# Fitting a nanobody to the helices and loops of a C26 peptidase

The binder covered a mixed surface on peptidase C26 from a Gemmatimonadota bacterium. On one side, helices presented leucines and alanines bordered by charged residues. On the other, loops and short strands offered exposed backbone, arginines and a glutamate.

The target sequence: MTRVVAVSATRRTDAGRERVALNMAYVRALTRAGLVPLLVPPVLEPDAACAALERVQGLVLTGGEDVEPSRYRAAPHPKLGETDPARDAVELALIAGAERRRLPILAICRGIQIVNVALGGTLYQDLASERGGGPIDHTDTAARHALRVEPHSLLHHTLGTVAASVNSRHHQAIREVAPTLRATAWAEDGVIEGVERADRAAPWTLAVQWHPEDDTEDALFRGFAQAIG

The starting nanobody: QVQLQESGGGLVQPGGSLRLSCAASGRTIGKSPASWFRQAPGKEREFVAVAIDLIDLTFYADSVQGRFTVSRDDAKNTVYLQMNSLKPEDTAVYYCAILLYNGDGPYLEYWGQGTQVTVSS

The two are predicted to dock like this:
Amino acid sequence: MTRVVAVSATRRTDAGRERVALNMAYVRALTRAGLVPLLVPPVLEPDAACAALERVQGLVLTGGEDVEPSRYRAAPHPKLGETDPARDAVELALIAGAERRRLPILAICRGIQIVNVALGGTLYQDLASERGGGPIDHTDTAARHALRVEPHSLLHHTLGTVAASVNSRHHQAIREVAPTLRATAWAEDGVIEGVERADRAAPWTLAVQWHPEDDTEDALFRGFAQAIG
Amino acid sequence: QVQLQESGGGLVQPGGSLRLSCAASGRTIGKSPASWFRQAPGKEREFVAVAIDLIDLTFYADSVQGRFTVSRDDAKNTVYLQMNSLKPEDTAVYYCAILLYNGDGPYLEYWGQGTQVTVSS
Repeated sequence: MTRVVAVSATRRTDAGRERVALNMAYVRALTRAGLVPLLVPPVLEPDAACAALERVQGLVLTGGEDVEPSRYRAAPHPKLGETDPARDAVELALIAGAERRRLPILAICRGIQIVNVALGGTLYQDLASERGGGPIDHTDTAARHALRVEPHSLLHHTLGTVAASVNSRHHQAIREVAPTLRATAWAEDGVIEGVERADRAAPWTLAVQWHPEDDTEDALFRGFAQAIG
Repeated sequence: QVQLQESGGGLVQPGGSLRLSCAASGRTIGKSPASWFRQAPGKEREFVAVAIDLIDLTFYADSVQGRFTVSRDDAKNTVYLQMNSLKPEDTAVYYCAILLYNGDGPYLEYWGQGTQVTVSS
């Protein structure tokens, strides 16, 4: 059985030309896990996005732009980065469709944020100004930080450890966790780094704030592939 | 200033039905997620149901799936929980909860005082 997964993508402008783009690290990680990534453009109509899910066995949500604050009923913060309302709309439709079809979801960086928002949660729009300065600069791409993982969680079983060192390149993060999610990983400063479904009977979902695709960390991608079957 | 008032609880026999209401006053609940939780004596509060407008979906705890239905009436600023096929293990105090954005301040979590549901065997 072919294990095709939908993968969200960003819009990039290069020399005045708009392109659908996705970092190759995602493609390589999914391919090593035996999956066939199929990119979903960030400009589909919601019905088209839902129709695309009829042909796939899982959903991957990738990094990128900040989520539009109105999606979580907030006014824009002065430090809000670039947003893409069309990409938000596509990804909300993909999450709703994946939920209805009970598809496994793997969500990374922006992916954890948009999944949390889609299910009713909220975000810090800028960690530095809203949480105050802390010992960890989550925007420092050259640094790593400690990760604590909830024992016996899906994430623990998938990673094989309750402690790790991970990369970071984000200025937003989960503020209030959605009603049907629970946090299962944290940075030392209390920033939520991972969520999964609160109900074990719910479809397989792992969402993380760091970038496992950049570390060639195959465990999450293999776990996602196993959930697909 | 926002107040949530649950009603509709009571004593019911197994297999019976109840409809809980959560009326909000002081402010419209708008498009905020509307949640129901319950707490049995000596146990932690647990999630029951939520209606999410953003993606037009409702979610239920596995223990109540197929038996309970959450809905809302925006004109009455009220959220409902229809409970059918009630079981003794559904006995609990039921709470509604909403998370409202307060302009440029923090989100504020509002809870009702709860309504008792007792399913006697």

Every structure and binding outcome here comes from computational prediction, not measurement. Numbering is sequential along each chain rather than by an antibody scheme.

Of the nanobody's three binding loops, CDR2 lay against the target's helices around Leu92, Ala96 and Leu119. CDR1 touched the target's Gly120, and CDR3 reached toward its Arg73 and Arg175. Each variant was made from, and compared with, the best design up to that point, called the working design.

## CDR1 and CDR3 along the target's loops

Upon editing lysine 31 to asparagine, proline 33 to isoleucine and leucine 100 to valine, the complex was predicted to form far less readily. The binder's Pro33 had rested on the target's Gly120, while Lys31 only grazed target Arg73 and Leu100 had no steady partner. The variant could not be placed reliably, so the responsible edit remained unknown.

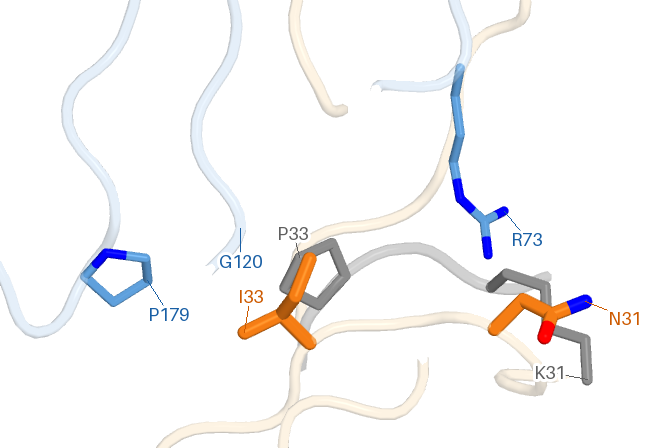
Proline 33 to isoleucine and lysine 31 to asparagine, with old side chains gray, new ones orange, and target Arg73, Gly120 and Pro179 blue. The close-ups each come from a single predicted structure, whose polar contacts are dashed; the text follows the consensus of the predictions, so the two can differ.

For predicted binding, proline 106 to glycine was beneficial, and the edit entered the working design. Neither residue did more than brush the target near Arg175, but the binder shifted. Its Leu99 moved from target Glu176 to Pro179, and its Tyr101 gained contact with target Thr122 and a hydrogen bond to the Gly120 backbone. Glycine's flexibility may have let CDR3 settle in a way that rigid proline prevented.

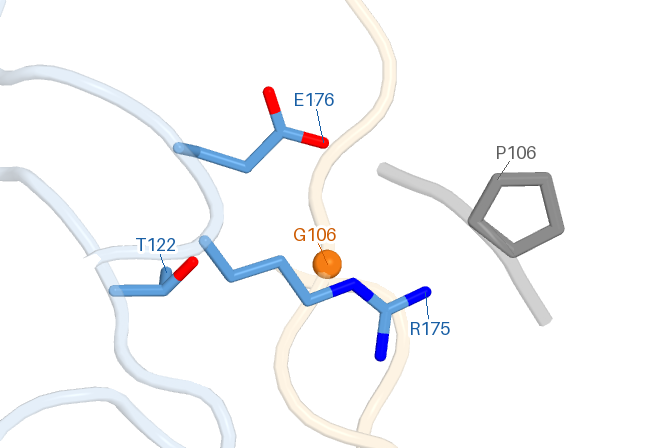
Proline 106 to glycine near target Thr122, Arg175 and Glu176, with the old binder laid onto the new pose.

For leucine 99 to arginine, modelled binding was about steady, and the working design kept leucine. Arginine preserved the contact with the target's Pro179, presumably through its long hydrocarbon stem, and added a hydrogen bond to the target's Val177 backbone. That bond brought no evident gain.

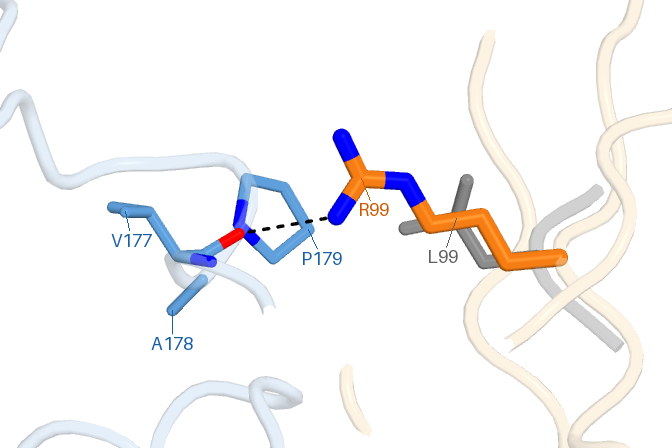
Leucine 99 to arginine beside target Val177, Ala178 and Pro179.

With isoleucine 55 to valine, glycine 106 to arginine and tyrosine 107 to aspartate, the complex was expected to form less readily. Valine kept isoleucine's helix contacts, and Arg106 hardly met the target. Asp107 replaced tyrosine's hydrogen bond to the target's Val177 backbone with one to Thr122 and formed a salt bridge with Arg175, but sat near the like-charged Glu176. Meanwhile the binder's Asp104 lost its own bridge to Arg175, so one charge pair had merely replaced another.

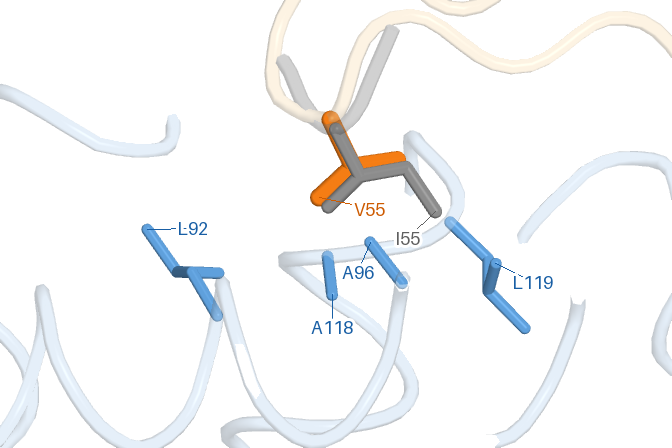
Isoleucine 55 to valine among target Leu92, Ala96, Ala118 and Leu119.

For computed binding, tyrosine 101 to leucine was very harmful. Tyrosine had lain against the target's Arg73 and Thr122 and hydrogen-bonded to its Gly120 backbone. Leucine kept only Arg73, and the binder's Gly105 also lost its hydrogen bond to Thr122. A long, flat side chain with a polar tip seemed to suit this site.

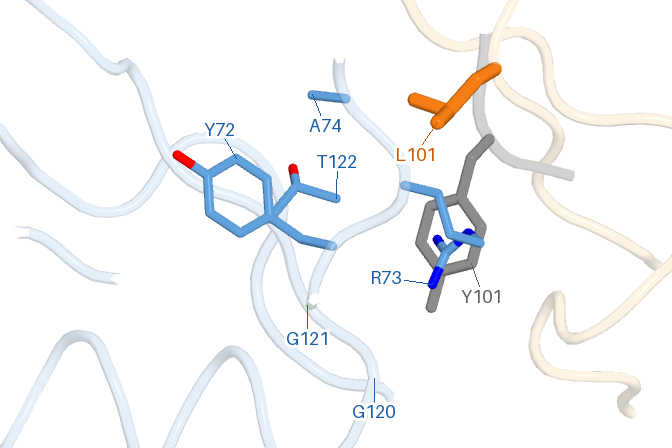
Tyrosine 101 to leucine near target Arg73, Gly120 and Thr122.

## CDR2 and the hydrophobic patch

For isoleucine 52 to threonine, predicted binding was much lower. The binder's isoleucine had nestled against the target's Leu119 and Pro179, and with threonine no dependable arrangement of the complex emerged. A smaller side chain bearing a hydroxyl was probably a poor match for these nonpolar neighbors.

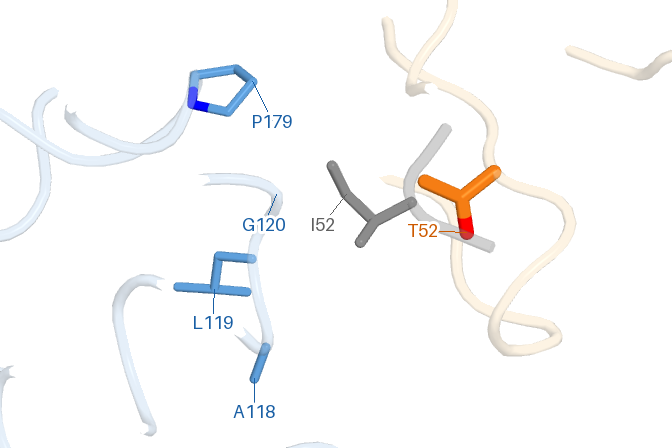
Isoleucine 52 to threonine near target Leu119 and Pro179, with the variant laid onto the earlier design's pose.

Upon editing leucine 57 to tyrosine, phenylalanine 59 to serine and glycine 105 to proline, the modelled complex formed far less readily. Leu57 had covered the target's Ala96, Glu99 and Arg100, and Phe59 its Glu99, Leu119 and Thr180. The backbone of Gly105 had hydrogen-bonded to target Thr122. The variant's position was uncertain, and added bulk, a lost ring or a stiffened CDR3 could each have contributed.

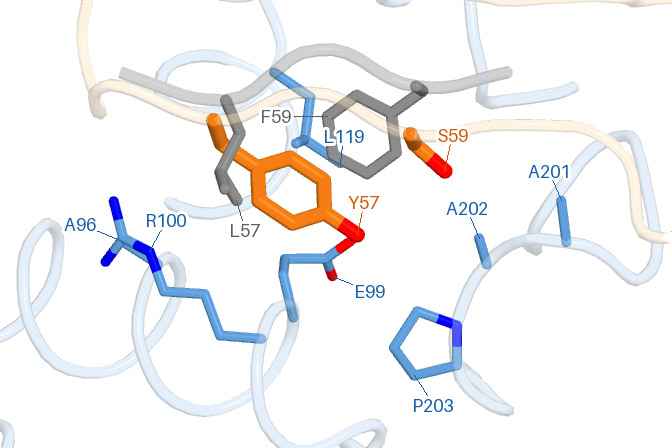
Leucine 57 to tyrosine and phenylalanine 59 to serine near target Ala96, Glu99, Arg100 and Leu119.

For expected binding, combining lysine 31 to aspartate, valine 50 to arginine and leucine 99 to phenylalanine was very harmful. The binder's Val50 and Leu99 had both leaned on the target's Pro179, with Lys31 out near target Arg73. No trustworthy complex resulted. A long, charged arginine in valine's place may have crowded Pro179, though this variant could not separate the edits.

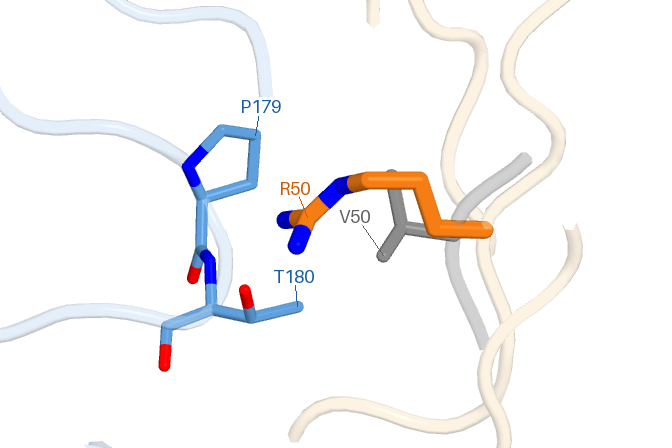
Valine 50 to arginine near target Pro179 and Thr180, with the variant laid onto the earlier design's pose.

## CDR3 beside the target's Arg175

For tyrosine 107 to serine, computed binding was much lower. Tyrosine had rested against the target's Glu176 and hydrogen-bonded to its Val177 backbone, whereas serine only skimmed the surface. The binder's Asp104 also lost its bonds to target Arg175. Serine offered a hydroxyl too, so the ring's reach and breadth were probably what mattered.

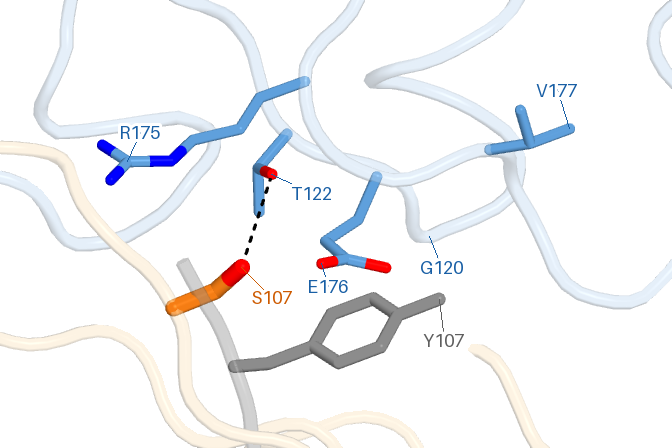
Tyrosine 107 to serine near target Thr122, Arg175, Glu176 and Val177.

Upon editing glycine 106 to arginine, this time alone, the complex was predicted to form less readily. Arginine made only glancing contact with the target's like-charged Arg175. The binder shifted, separating its Leu99 from target Pro179 and its Tyr101 from target Gly120 and Thr122. These were the contacts that had arrived with glycine, supporting the idea that this position shaped the loop.

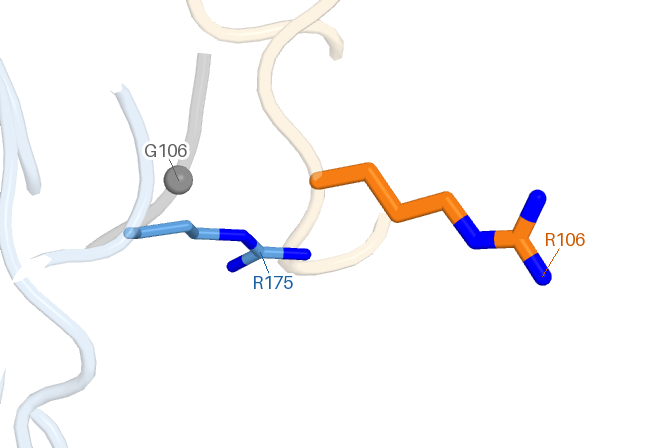
Glycine 106 to arginine near target Arg175, with the old binder laid onto the new pose.

For modelled binding, the combination of leucine 99 to isoleucine, tyrosine 101 to isoleucine and aspartate 104 to leucine was harmful. Ile99 lost the target's Pro179, Ile101 retained only its Arg73, and Leu104 gave up both a salt bridge and a backbone hydrogen bond to its Arg175. Together, these greasy side chains seemed ill suited to a largely polar surface.

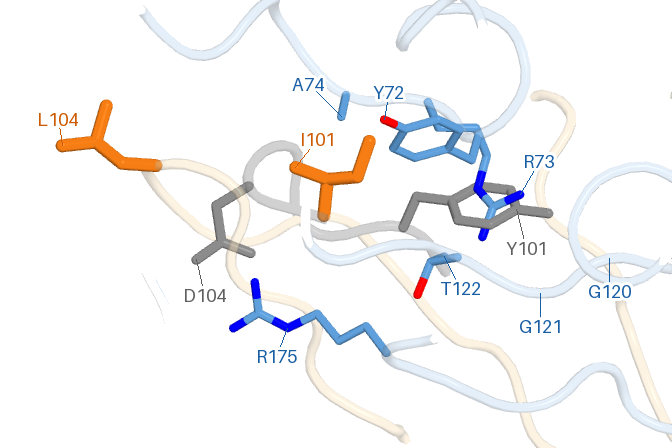
Tyrosine 101 to isoleucine and aspartate 104 to leucine near target Arg73, Gly120, Thr122 and Arg175.

## Around the target's Glu99 and Arg73

For phenylalanine 59 to aspartate, predicted binding was far lower. The binder's ring had spanned the target's Glu99, Leu119 and Thr180, and the variant found no convincing placement. Aspartate removed a broad nonpolar surface and would have brought negative charge near Glu99. Loss of the ring could also account for the earlier variant containing Ser59.

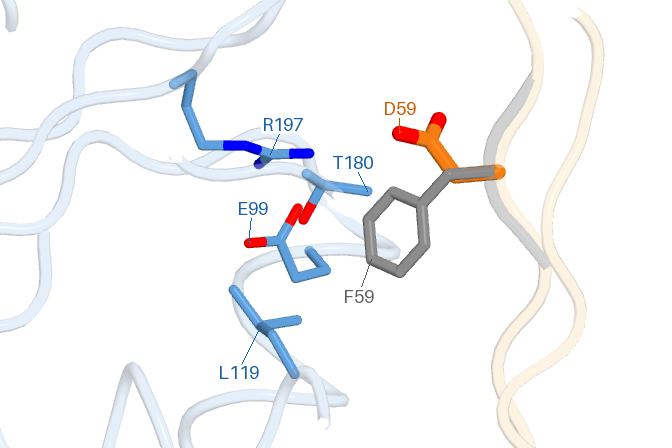
Phenylalanine 59 to aspartate near target Glu99, Leu119 and Thr180, with the variant laid onto the earlier design's pose.

Upon editing lysine 31 to aspartate by itself, the complex was expected to form more readily, and the edit was carried forward. Lysine had put a positive charge beside the target's Arg73, whereas aspartate formed a salt bridge with it, the likely source of the gain. This suggested that the earlier variant containing Asp31 had suffered from its edits at positions 50 or 99.

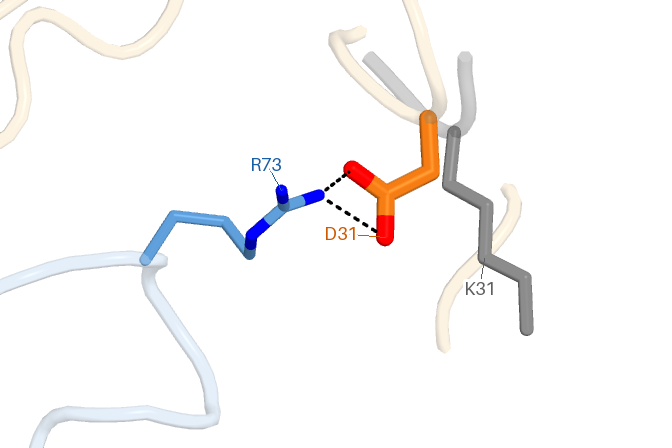
Lysine 31 to aspartate beside target Arg73.

## CDR3 and the target's exposed backbone

For computed binding, editing leucine 99 to arginine, tyrosine 101 to leucine and aspartate 104 to serine was harmful. Arg99 traded the target's Pro179 for a hydrogen bond to its Val177 backbone, and Ser104 lost aspartate's backbone bond to target Arg175. Leu101 kept target Arg73 but lost Tyr72 and Thr122. Given its earlier result alone, Leu101 was the leading suspect.

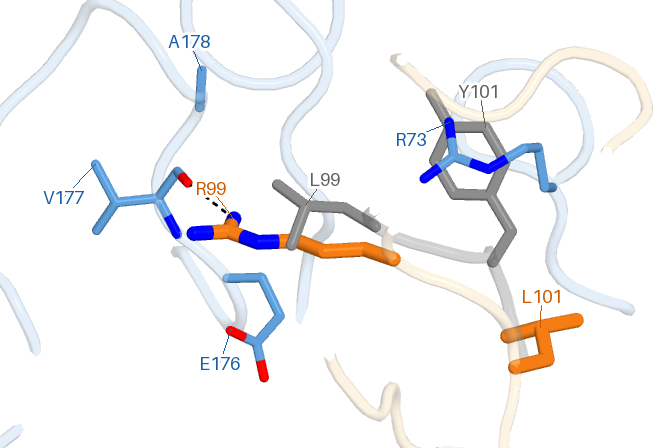
Tyrosine 101 to leucine and leucine 99 to arginine near target Arg73, Glu176 and Val177, with the old binder laid onto the new pose.

For leucine 99 to arginine, glycine 103 to arginine and aspartate 104 to serine, modelled binding was higher, and all three joined the working design. Arg99 bonded to the target's Val177 backbone while staying on Pro179. Arg103 kept glycine's backbone hydrogen bond with target Ala75 and also nestled against that residue. Ser104 preserved the backbone bond to target Arg175. The added contacts may have helped, but no single edit could be credited.

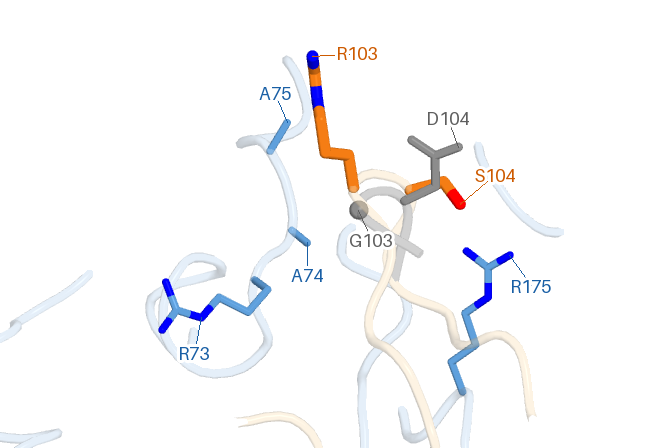
Glycine 103 to arginine and aspartate 104 to serine near target Arg73, Ala75 and Arg175.

## The helical face and the neighboring loops

Upon editing leucine 54 to isoleucine, aspartate 56 to serine and phenylalanine 59 to valine, the complex was predicted to form less readily. Leu54 had fitted against the target's Leu92, Val117 and Ala118, but isoleucine merely brushed its Arg71. Val59 lost target Leu119, while position 56 remained at the fringe of target Arg100. Shape and size seemed to matter here as well as hydrophobicity.

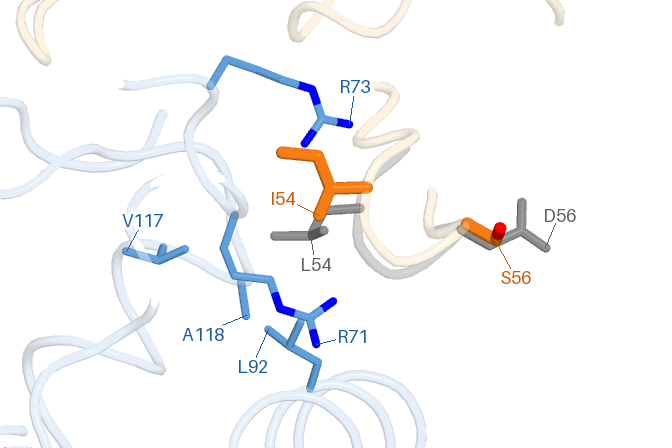
Leucine 54 to isoleucine and aspartate 56 to serine near target Arg71, Leu92, Val117 and Ala118.

For expected binding, tyrosine 101 to leucine in this updated working design was very harmful. Tyrosine had contacted the target's Tyr72, Arg73 and Thr122, and leucine scarcely reached even Arg73. The remodelled CDR3 apparently still depended on the ring.

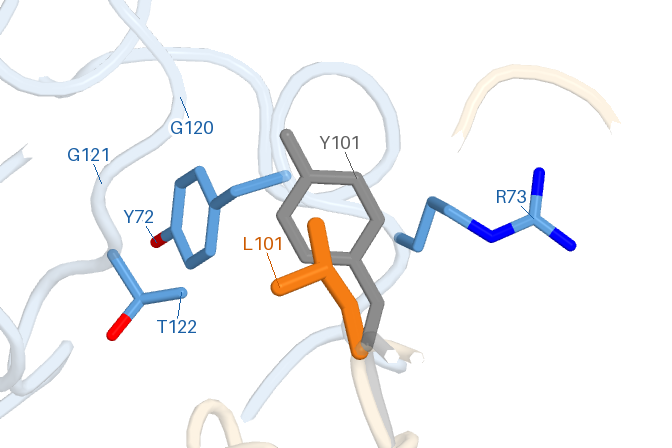
Tyrosine 101 to leucine near target Tyr72, Arg73 and Thr122.

## The complex as a whole

The best design carried lysine 31 to aspartate, leucine 99 to arginine, glycine 103 to arginine, aspartate 104 to serine and proline 106 to glycine. It was predicted to bind far better than the starting nanobody, with a confidently modelled interface.

Its sequence: QVQLQESGGGLVQPGGSLRLSCAASGRTIGDSPASWFRQAPGKEREFVAVAIDLIDLTFYADSVQGRFTVSRDDAKNTVYLQMNSLKPEDTAVYYCAIRLYNRSGGYLEYWGQGTQVTVSS

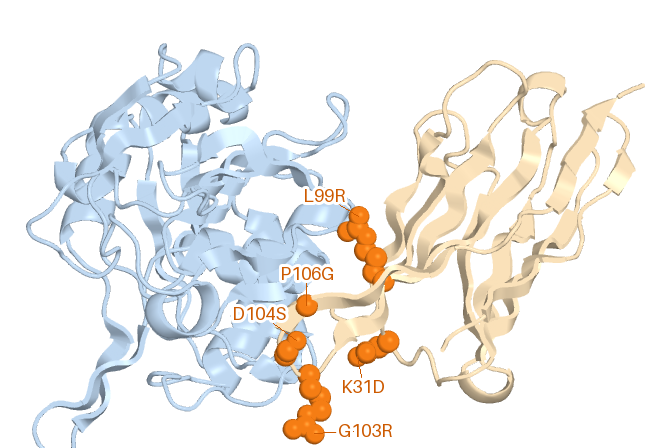
The whole final complex, with the target pale blue, the binder pale orange and side chains that differ from the start as orange spheres.

Against the target's helices and Pro179, the predictions favored a hydrophobic CDR2: Val50, Ile52, Leu54, Ile55, Leu57 and Phe59. The evidence was clearest for the binder's Ile52 and Phe59, since the others were edited only in combinations.

Along the target's loops and strands, they favored tyrosines at binder positions 101 and 107, a flexible glycine at 106, and an aspartate at 31 facing target Arg73. The binder's Arg99, Arg103 and Ser104 were favored as a set, with hydrogen bonds that all involved backbone atoms.

They argued against small polar or acidic replacements at binder positions 52 and 59, against shrinking either tyrosine, and against proline or arginine at 106.